# Design review: a nanobody against a polyketide cyclase

This site on a polyketide cyclase from an Actinomycetota bacterium posed a problem of mixed chemistry. A helical patch of leucine, alanine and phenylalanine lay beside strands and loops where hydrophobic side chains mingled with lysines and arginines. A binder had to cover the nonpolar surface while leaving the charged groups either water or a polar partner.

Target sequence: MIHVSRTITVPMARDAAFAQVARFGRASEWDPGLVESRQETPGEPGLGTVFPIVAEFRGKRTPMTYEITEWEPTTRMVIEGTGEKAFARDEIIFRDAQGGGCEITYTAALGMKGALKLAEPFLKGTFNHMGDEAVAGLARWLGAGSPAA

Starting nanobody (VHH) sequence: DVQLVESGGGSVQAGGSLRLSCAASGKLSSGWIAGWFRQAPGKEREGVAAGLIGSDSTYYADSVKGRFTVSLDNAENTVYLQMNSLKPEDTALYYCAAVNVRGIVGFDDDDFAYWGQGTQVTVSS

Folding the sequences together gives this model.
Amino acid sequence: MIHVSRTITVPMARDAAFAQVARFGRASEWDPGLVESRQETPGEPGLGTVFPIVAEFRGKRTPMTYEITEWEPTTRMVIEGTGEKAFARDEIIFRDAQGGGCEITYTAALGMKGALKLAEPFLKGTFNHMGDEAVAGLARWLGAGSPAA
Amino acid sequence: DVQLVESGGGSVQAGGSLRLSCAASGKLSSGWIAGWFRQAPGKEREGVAAGLIGSDSTYYADSVKGRFTVSLDNAENTVYLQMNSLKPEDTALYYCAAVNVRGIVGFDDDDFAYWGQGTQVTVSS
């Protein structure tokens, strides 16, 4: 599998940041690699909540179905995606930061299916770039680098 | 559009060597990845070795590093797997595979990934 891990600090309390990220049906608002996202499972997000998502790169769309598979409010969650050609595992860890903010460590892993597994070792650069863009988008969405107001 | 035909499988005693060949009917140009998978009875298919066409970049599974070497003959359009110091655990059906990775995150279908039929390797103790 290919891994990228980034740590950001956002101007939200830990429980608020956790709740916002758990709304993964809104992931297309912050991850520029996603063109569609929604929450399929009714109610507040939690263990087993399912999110249909469509990723896009260079005009080509790849459906993925994400599900919360590990749930430790308000410190940790794991969201796993599967699709025809790939699977993903996102581990998101939340810690209190000085000044009342939150430190988020987002670790994303991607695995290819079938013959595409041969390509994994050669796609690390592309995946790292996509992960960097997604985490930067998350930081902006949660107000990192914005004035407290 | 690419047909892959493996050859060179067979039976060998532990410590022996075999060389697998994978002849491609279509041109494997720069931006293709070609390599080898294997599947032992009752196990999942696993990637063994691969090379990025047009570069020196290669990949080897930890279980075969230092023993197996993947290579490409561009003139013959053929991918090789040299297998040395063979162990009974290397017994498997070996498949050649090729993937066109230019635009891999953008391909609309599976036609850019091709498989051979497989060749049996049996290593006796």

All structures were computed, and every verdict on binding was a prediction from a modelled interface, not a measurement. Residues are numbered sequentially along each chain, not by an antibody scheme.

At the start, the binder's CDR1 residue I33 and several CDR2 residues gathered around target F122, while framework residues F37 and W115 met target A115. CDR3 stretched from the helical patch to target F57, K60 and K85. Each round altered the current lead and was judged against it.

## CDR3 beside target F57

In round 1, the binder with V105F was predicted to bind more avidly than the starting design. Valine at this CDR3 position had touched target F57, and phenylalanine reached target L123 as well. Binder I104 also gained target M112. The added nonpolar contact apparently outweighed the loss of backbone hydrogen bonds from binder F107 and D109 to target K85. V105F was carried forward.

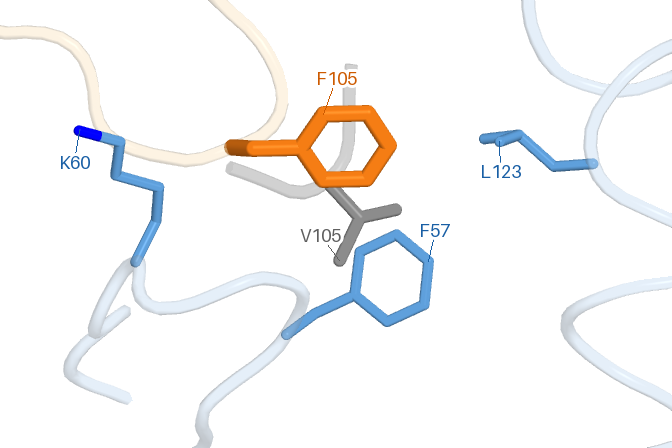
V105F near target F57, K60 and L123, with the old side chain gray, the new one orange and target residues blue. Only one of the repeated predictions is pictured each time, with dashes for its possible hydrogen bonds; a bond that most other predictions lack is treated as absent in the text.

## CDR1 and CDR2 on the helical patch

With L52A in CDR2, round 2 gave the target a partner of about the same predicted strength. Alanine still touched target F122, as leucine had, suggesting that the rest of the leucine added little. The current lead kept L52.

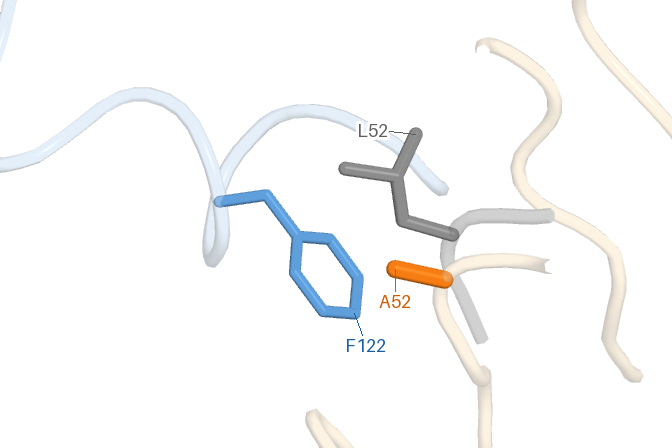
L52A beside target F122.

Round 3 tried I33L in CDR1, and the computed call was worse. Both isomers lay against target L118, A119 and F122, but binder A50 lost target F122 and binder V99 lost target A115. Moving the side chain's branch point may have disturbed the neighbouring packing. I33 stayed.

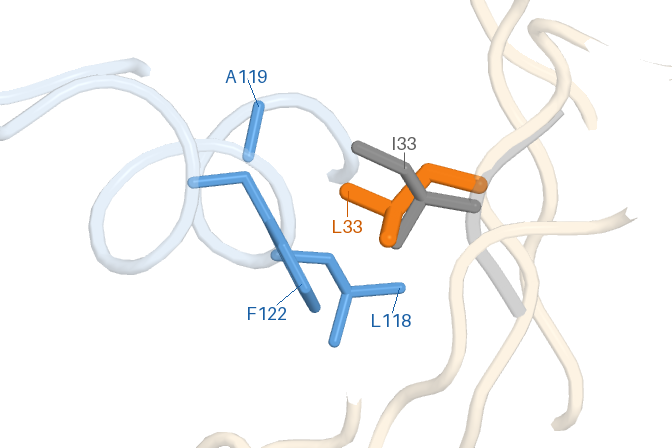
I33L among target L118, A119 and F122.

## CDR3 near target R58 and K60

Applied together in round 4, the CDR3 changes R102N and G103D were predicted to benefit binding. Binder R102 had made no lasting contact, whereas asparagine rested against target R58 and hydrogen-bonded to it. Binder position 103 traded a backbone hydrogen bond to target K85 for a glancing contact with target K60. Elsewhere, binder F105 gained target F127, while binder V99 left the helical patch.

Removing a positive charge and adding a negative one plausibly suited this basic surface, although neither change could be credited alone. Both entered the current lead.

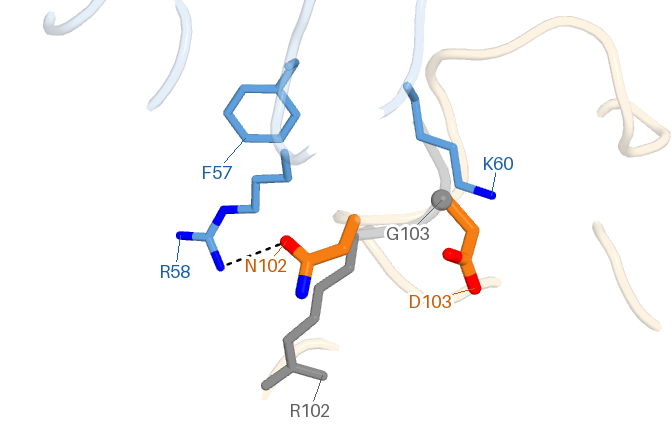
R102N and G103D near target F57, R58 and K60, with the old binder laid onto the new pose.

## The CDR2 and CDR3 margins

The predicted effect of G51N in round 5 was neutral. Glycine and asparagine at this CDR2 position both only grazed target F122, so the added amide seemed to find no useful partner. A new backbone hydrogen bond from binder G106 to target T62 brought no evident advantage, and G51 stayed.

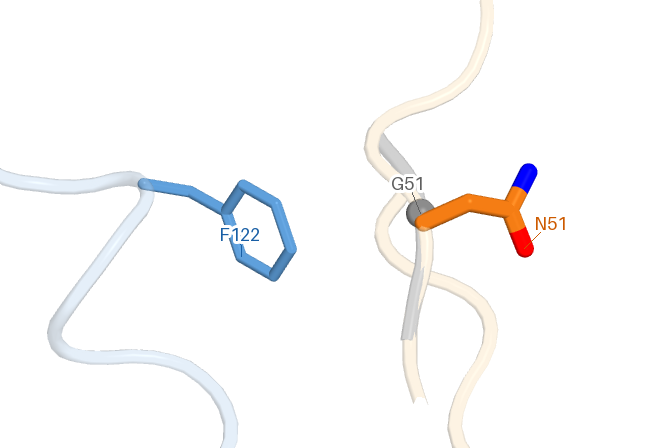
G51N beside target F122.

In round 6, the binder with D103E in CDR3 was expected to bind about as avidly as the current lead. Aspartate had brushed target K60, while the longer glutamate held no consistent contact, and binder D111 lost its packing against target A115 and L116. Keeping the negative charge may have mattered more than its exact reach. D103 was retained.

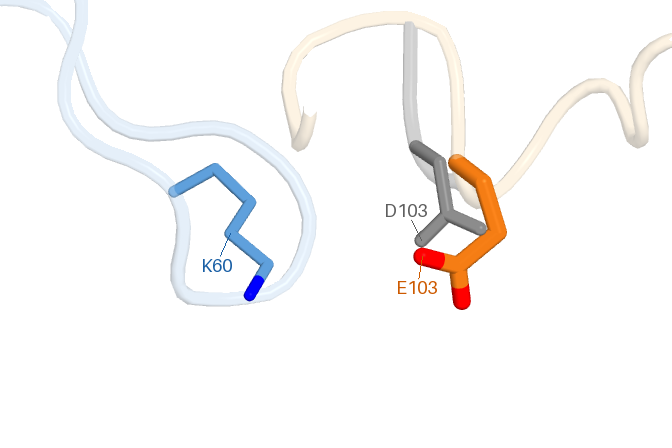
D103E beside target K60.

With Y59R in CDR2, round 7 offered the target an essentially unchanged partner by prediction. Tyrosine had covered target L118, P121 and F122. Arginine kept the first two, gave up F122 and hydrogen-bonded to the backbone of target K117. Its long aliphatic stem and polar tip may together have compensated for the ring. The current lead kept Y59.

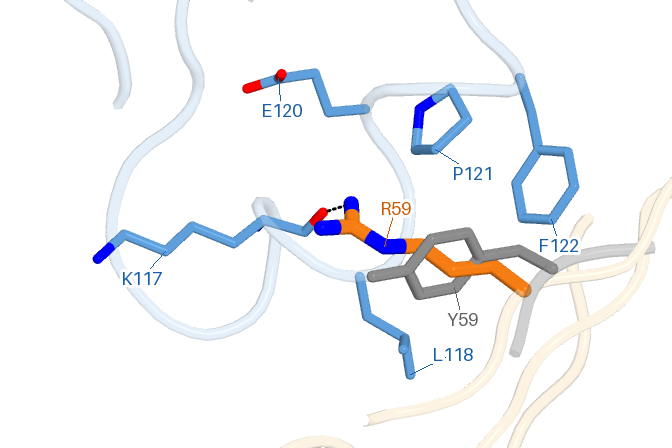
Y59R among target K117, L118, E120, P121 and F122.

## CDR3 between the strands and the helical patch

Round 8 tried F107H in CDR3, and the computed call was better. Phenylalanine had only skimmed target R61, P63 and E84, and histidine made no persistent contact, so its own contacts did not explain the gain. Nearby, binder V101 gained target R58, binder N102 formed a backbone hydrogen bond to target K60, and binder F105 exchanged target F127 for T62. A more polar residue may have let the loop settle differently. F107H was carried forward.

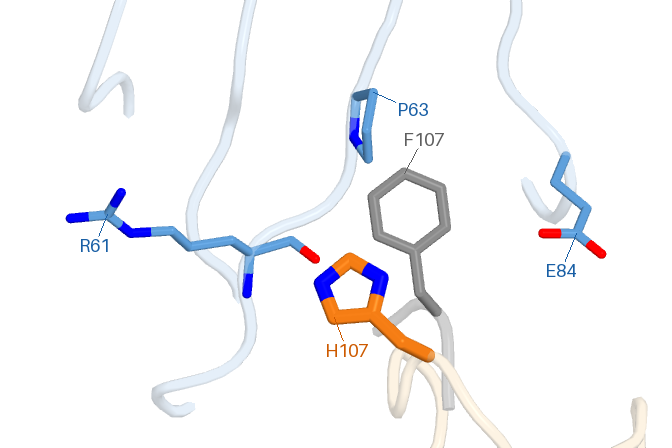
F107H near target R61, P63 and E84.

Applied to CDR3 in round 9, N102R and F112L were predicted to be severely detrimental to binding. Arginine lost the asparagine's hydrogen bonds to target R58 and K60 and hardly met either residue. Binder F112 had spanned target A115, L116, L118 and A119, whereas leucine touched target K85 and L116. Charge repulsion and poorer coverage of the helix were both plausible causes, but their shares could not be separated. Neither change was kept.

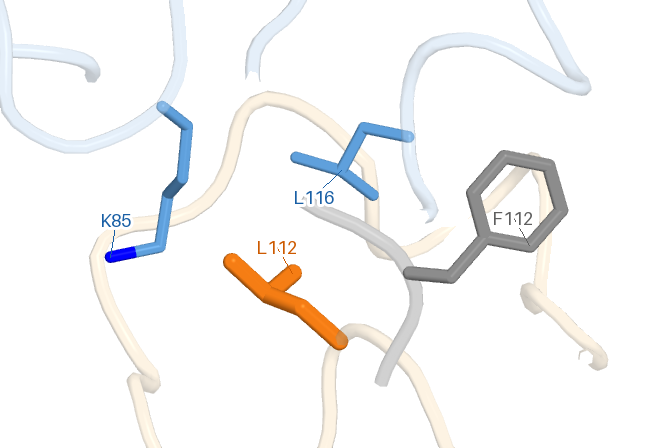
F112L near target K85 and L116, with the old binder laid onto the new pose.

In round 10, the effect of F105H and D111W in CDR3 was a large reduction in predicted binding. Binder F105 had nestled among target F57, T62, K85, A86 and M112, but histidine lay against target K60 instead. Binder D111 had touched target A115 and L116 and hydrogen-bonded to the A115 backbone. Tryptophan lost that bond and covered target T62, K85, M112 and L116, partly taking the phenylalanine's place.

The binder shifted, pulling its I33 off target F122 and its F37 off target A115 and L118. Either added polarity or added bulk could have driven the movement, and both changes were dropped.

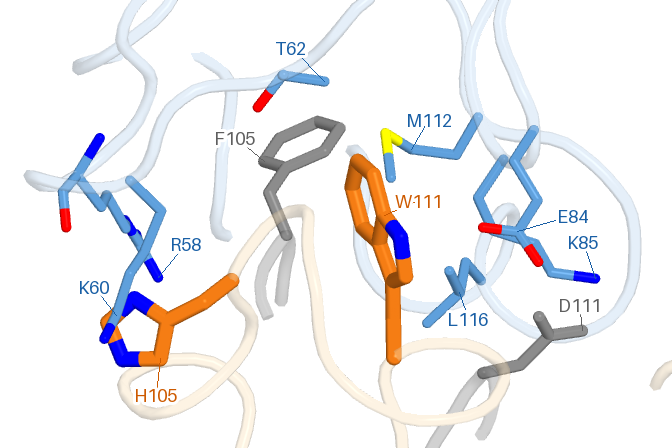
F105H and D111W among target R58, K60, T62, K85, M112 and L116.

In round 11, the binder with the reversion F105V was expected to bind far less avidly than the current lead. Valine still reached target F57, T62 and M112, but no longer K85 or A86. Backbone hydrogen bonds from binder N102 to target K60 and from binder I104 to target K85 also disappeared. This single change agreed with round 1 and suggested that the ring both filled space and steadied the loop. F105 stayed.

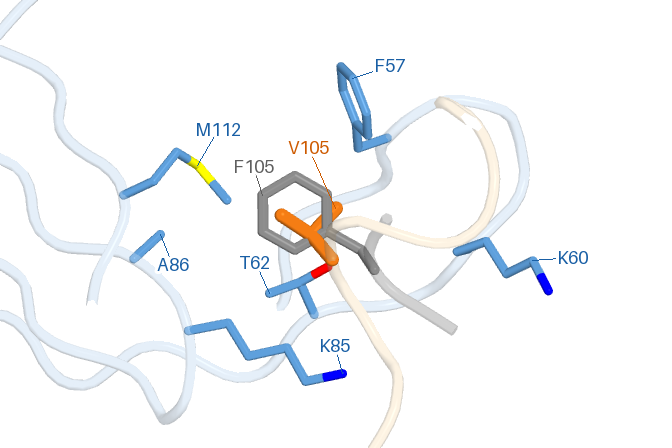
F105V among target F57, K60, T62, K85, A86 and M112.

With F105V and H107W in CDR3, round 12 gave the target a much looser predicted partner. Valine left the phenylalanine's site for target R58. Tryptophan, replacing a histidine with no regular partner, settled against target F57, A86, L110, M112 and F127. The pose moved, and binder I33 and F37 again lost contacts on the helical patch. A large ring farther along the loop apparently could not stand in for F105, and the pair was discarded.

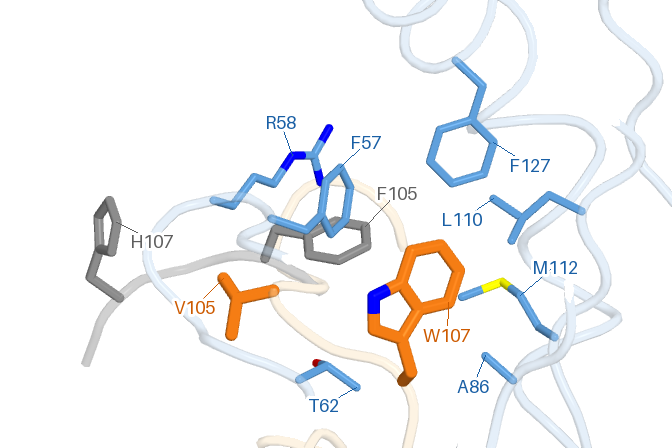
F105V and H107W near target F57, R58, A86, L110, M112 and F127, with the old binder laid onto the new pose.

## CDR1 and CDR2 around target F122

Round 13 tried L52F in CDR2, and the computed call was no appreciable difference. Phenylalanine met target F122 just as leucine had. Together with the alanine result, this suggested a position with little preference for size among the nonpolar residues tried. L52 remained.

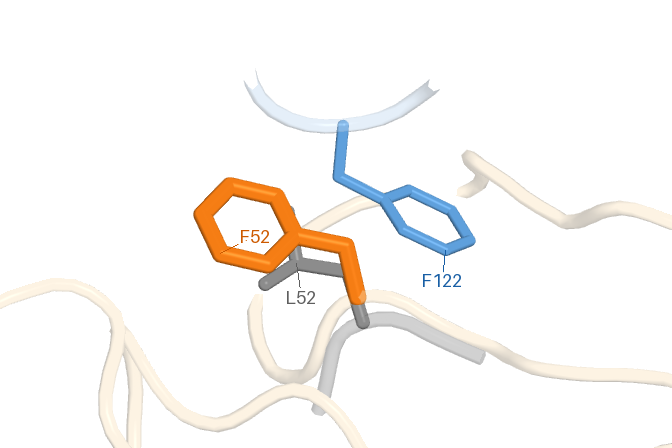
L52F beside target F122.

In round 14, the effect of I33L in CDR1, now judged against a later lead, was again a reduction in predicted binding. Leucine preserved the contacts with target A119 and F122. However, binder V101 lost target R58, binder F112 lost target A119, and binder N102 lost its backbone hydrogen bond to target K60. In both backgrounds the losses lay elsewhere, suggesting that isoleucine's shape supported the surrounding interface. I33 was kept.

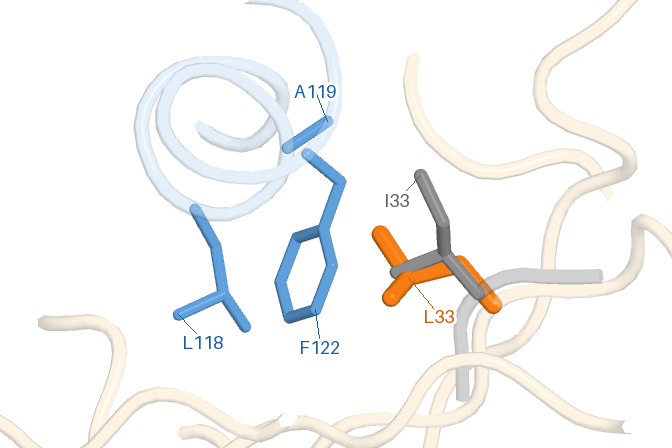
I33L among target L118, A119 and F122.

## The CDR3 backbone along target K85

Applied to CDR3 in round 15, I104V was predicted to be detrimental to binding. Valine still touched target L116 and L123 but lacked the isoleucine's backbone hydrogen bond to target K85. Binder V101, N102 and F105 also lost contacts with target R58, K60 and T62, respectively. The shorter side chain may have seated the loop differently, and the current lead kept I104.

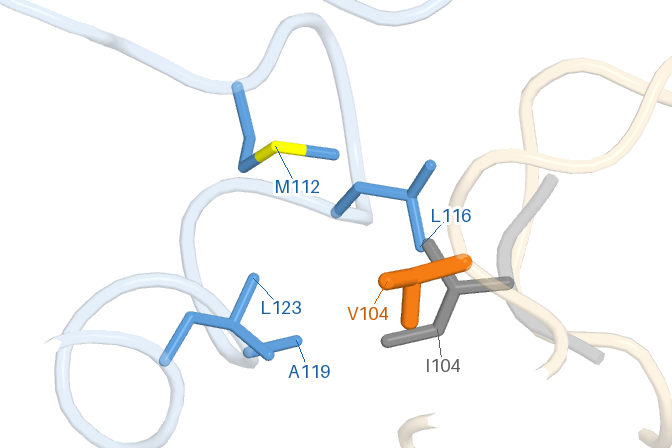
I104V among target M112, L116, A119 and L123.

In round 16, the binder with G106S in CDR3 was expected to bind less avidly than the current lead. Glycine's backbone had hydrogen-bonded to target K85, whereas serine leaned on target K60. Binder N102 lost its backbone bond to that same K60, and binder F105 lost target A86. Glycine may have allowed a backbone shape or close approach that serine could not match. G106 stayed.

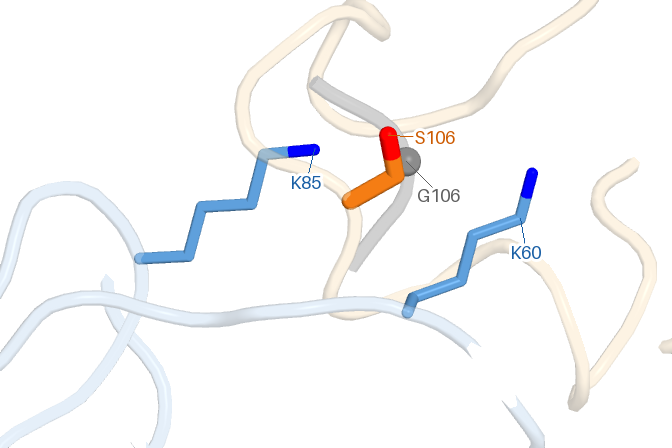
G106S near target K60 and K85.

## The whole interface

The best design was the lead from round 8, carrying R102N, G103D, V105F and F107H. It was predicted to bind far better than the starting nanobody, with moderate confidence in the modelled interface.

Final sequence: DVQLVESGGGSVQAGGSLRLSCAASGKLSSGWIAGWFRQAPGKEREGVAAGLIGSDSTYYADSVKGRFTVSLDNAENTVYLQMNSLKPEDTALYYCAAVNVNDIFGHDDDDFAYWGQGTQVTVSS

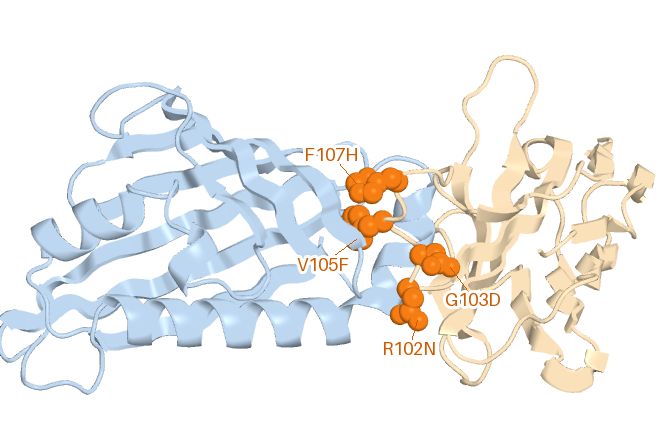
The final complex, with the target pale blue, the binder pale orange and side chains that differ from the start as orange spheres.

The predictions favored a binder that held the helical patch and the strands together. On the helix, that meant β-branched I33 against target A119 and F122, alongside the binder's aromatic F37, F112 and W115, although none of those aromatics was changed alone. In CDR3, the clearest preference was for phenylalanine at 105, among target F57, T62, K85, A86 and M112. Isoleucine at 104 and glycine at 106 were favored beside it, with their backbones bonded to target K85.

Near target R58 and K60, the predictions favored a neutral hydrogen-bonding residue at binder position 102 paired with an acid at 103, and in the final model D103 formed a salt bridge with target K60. Histidine was preferred to phenylalanine at binder position 107, while positions 51, 52 and 59 tolerated the changes tried without gain.

The binder changes to avoid were leucine at 33, valine at 104 or 105, and serine at 106. The predictions also strongly disfavored N102R combined with F112L, and replacing F105 while adding tryptophan at 107 or 111, which made new CDR3 contacts but shifted the binder on the helical patch.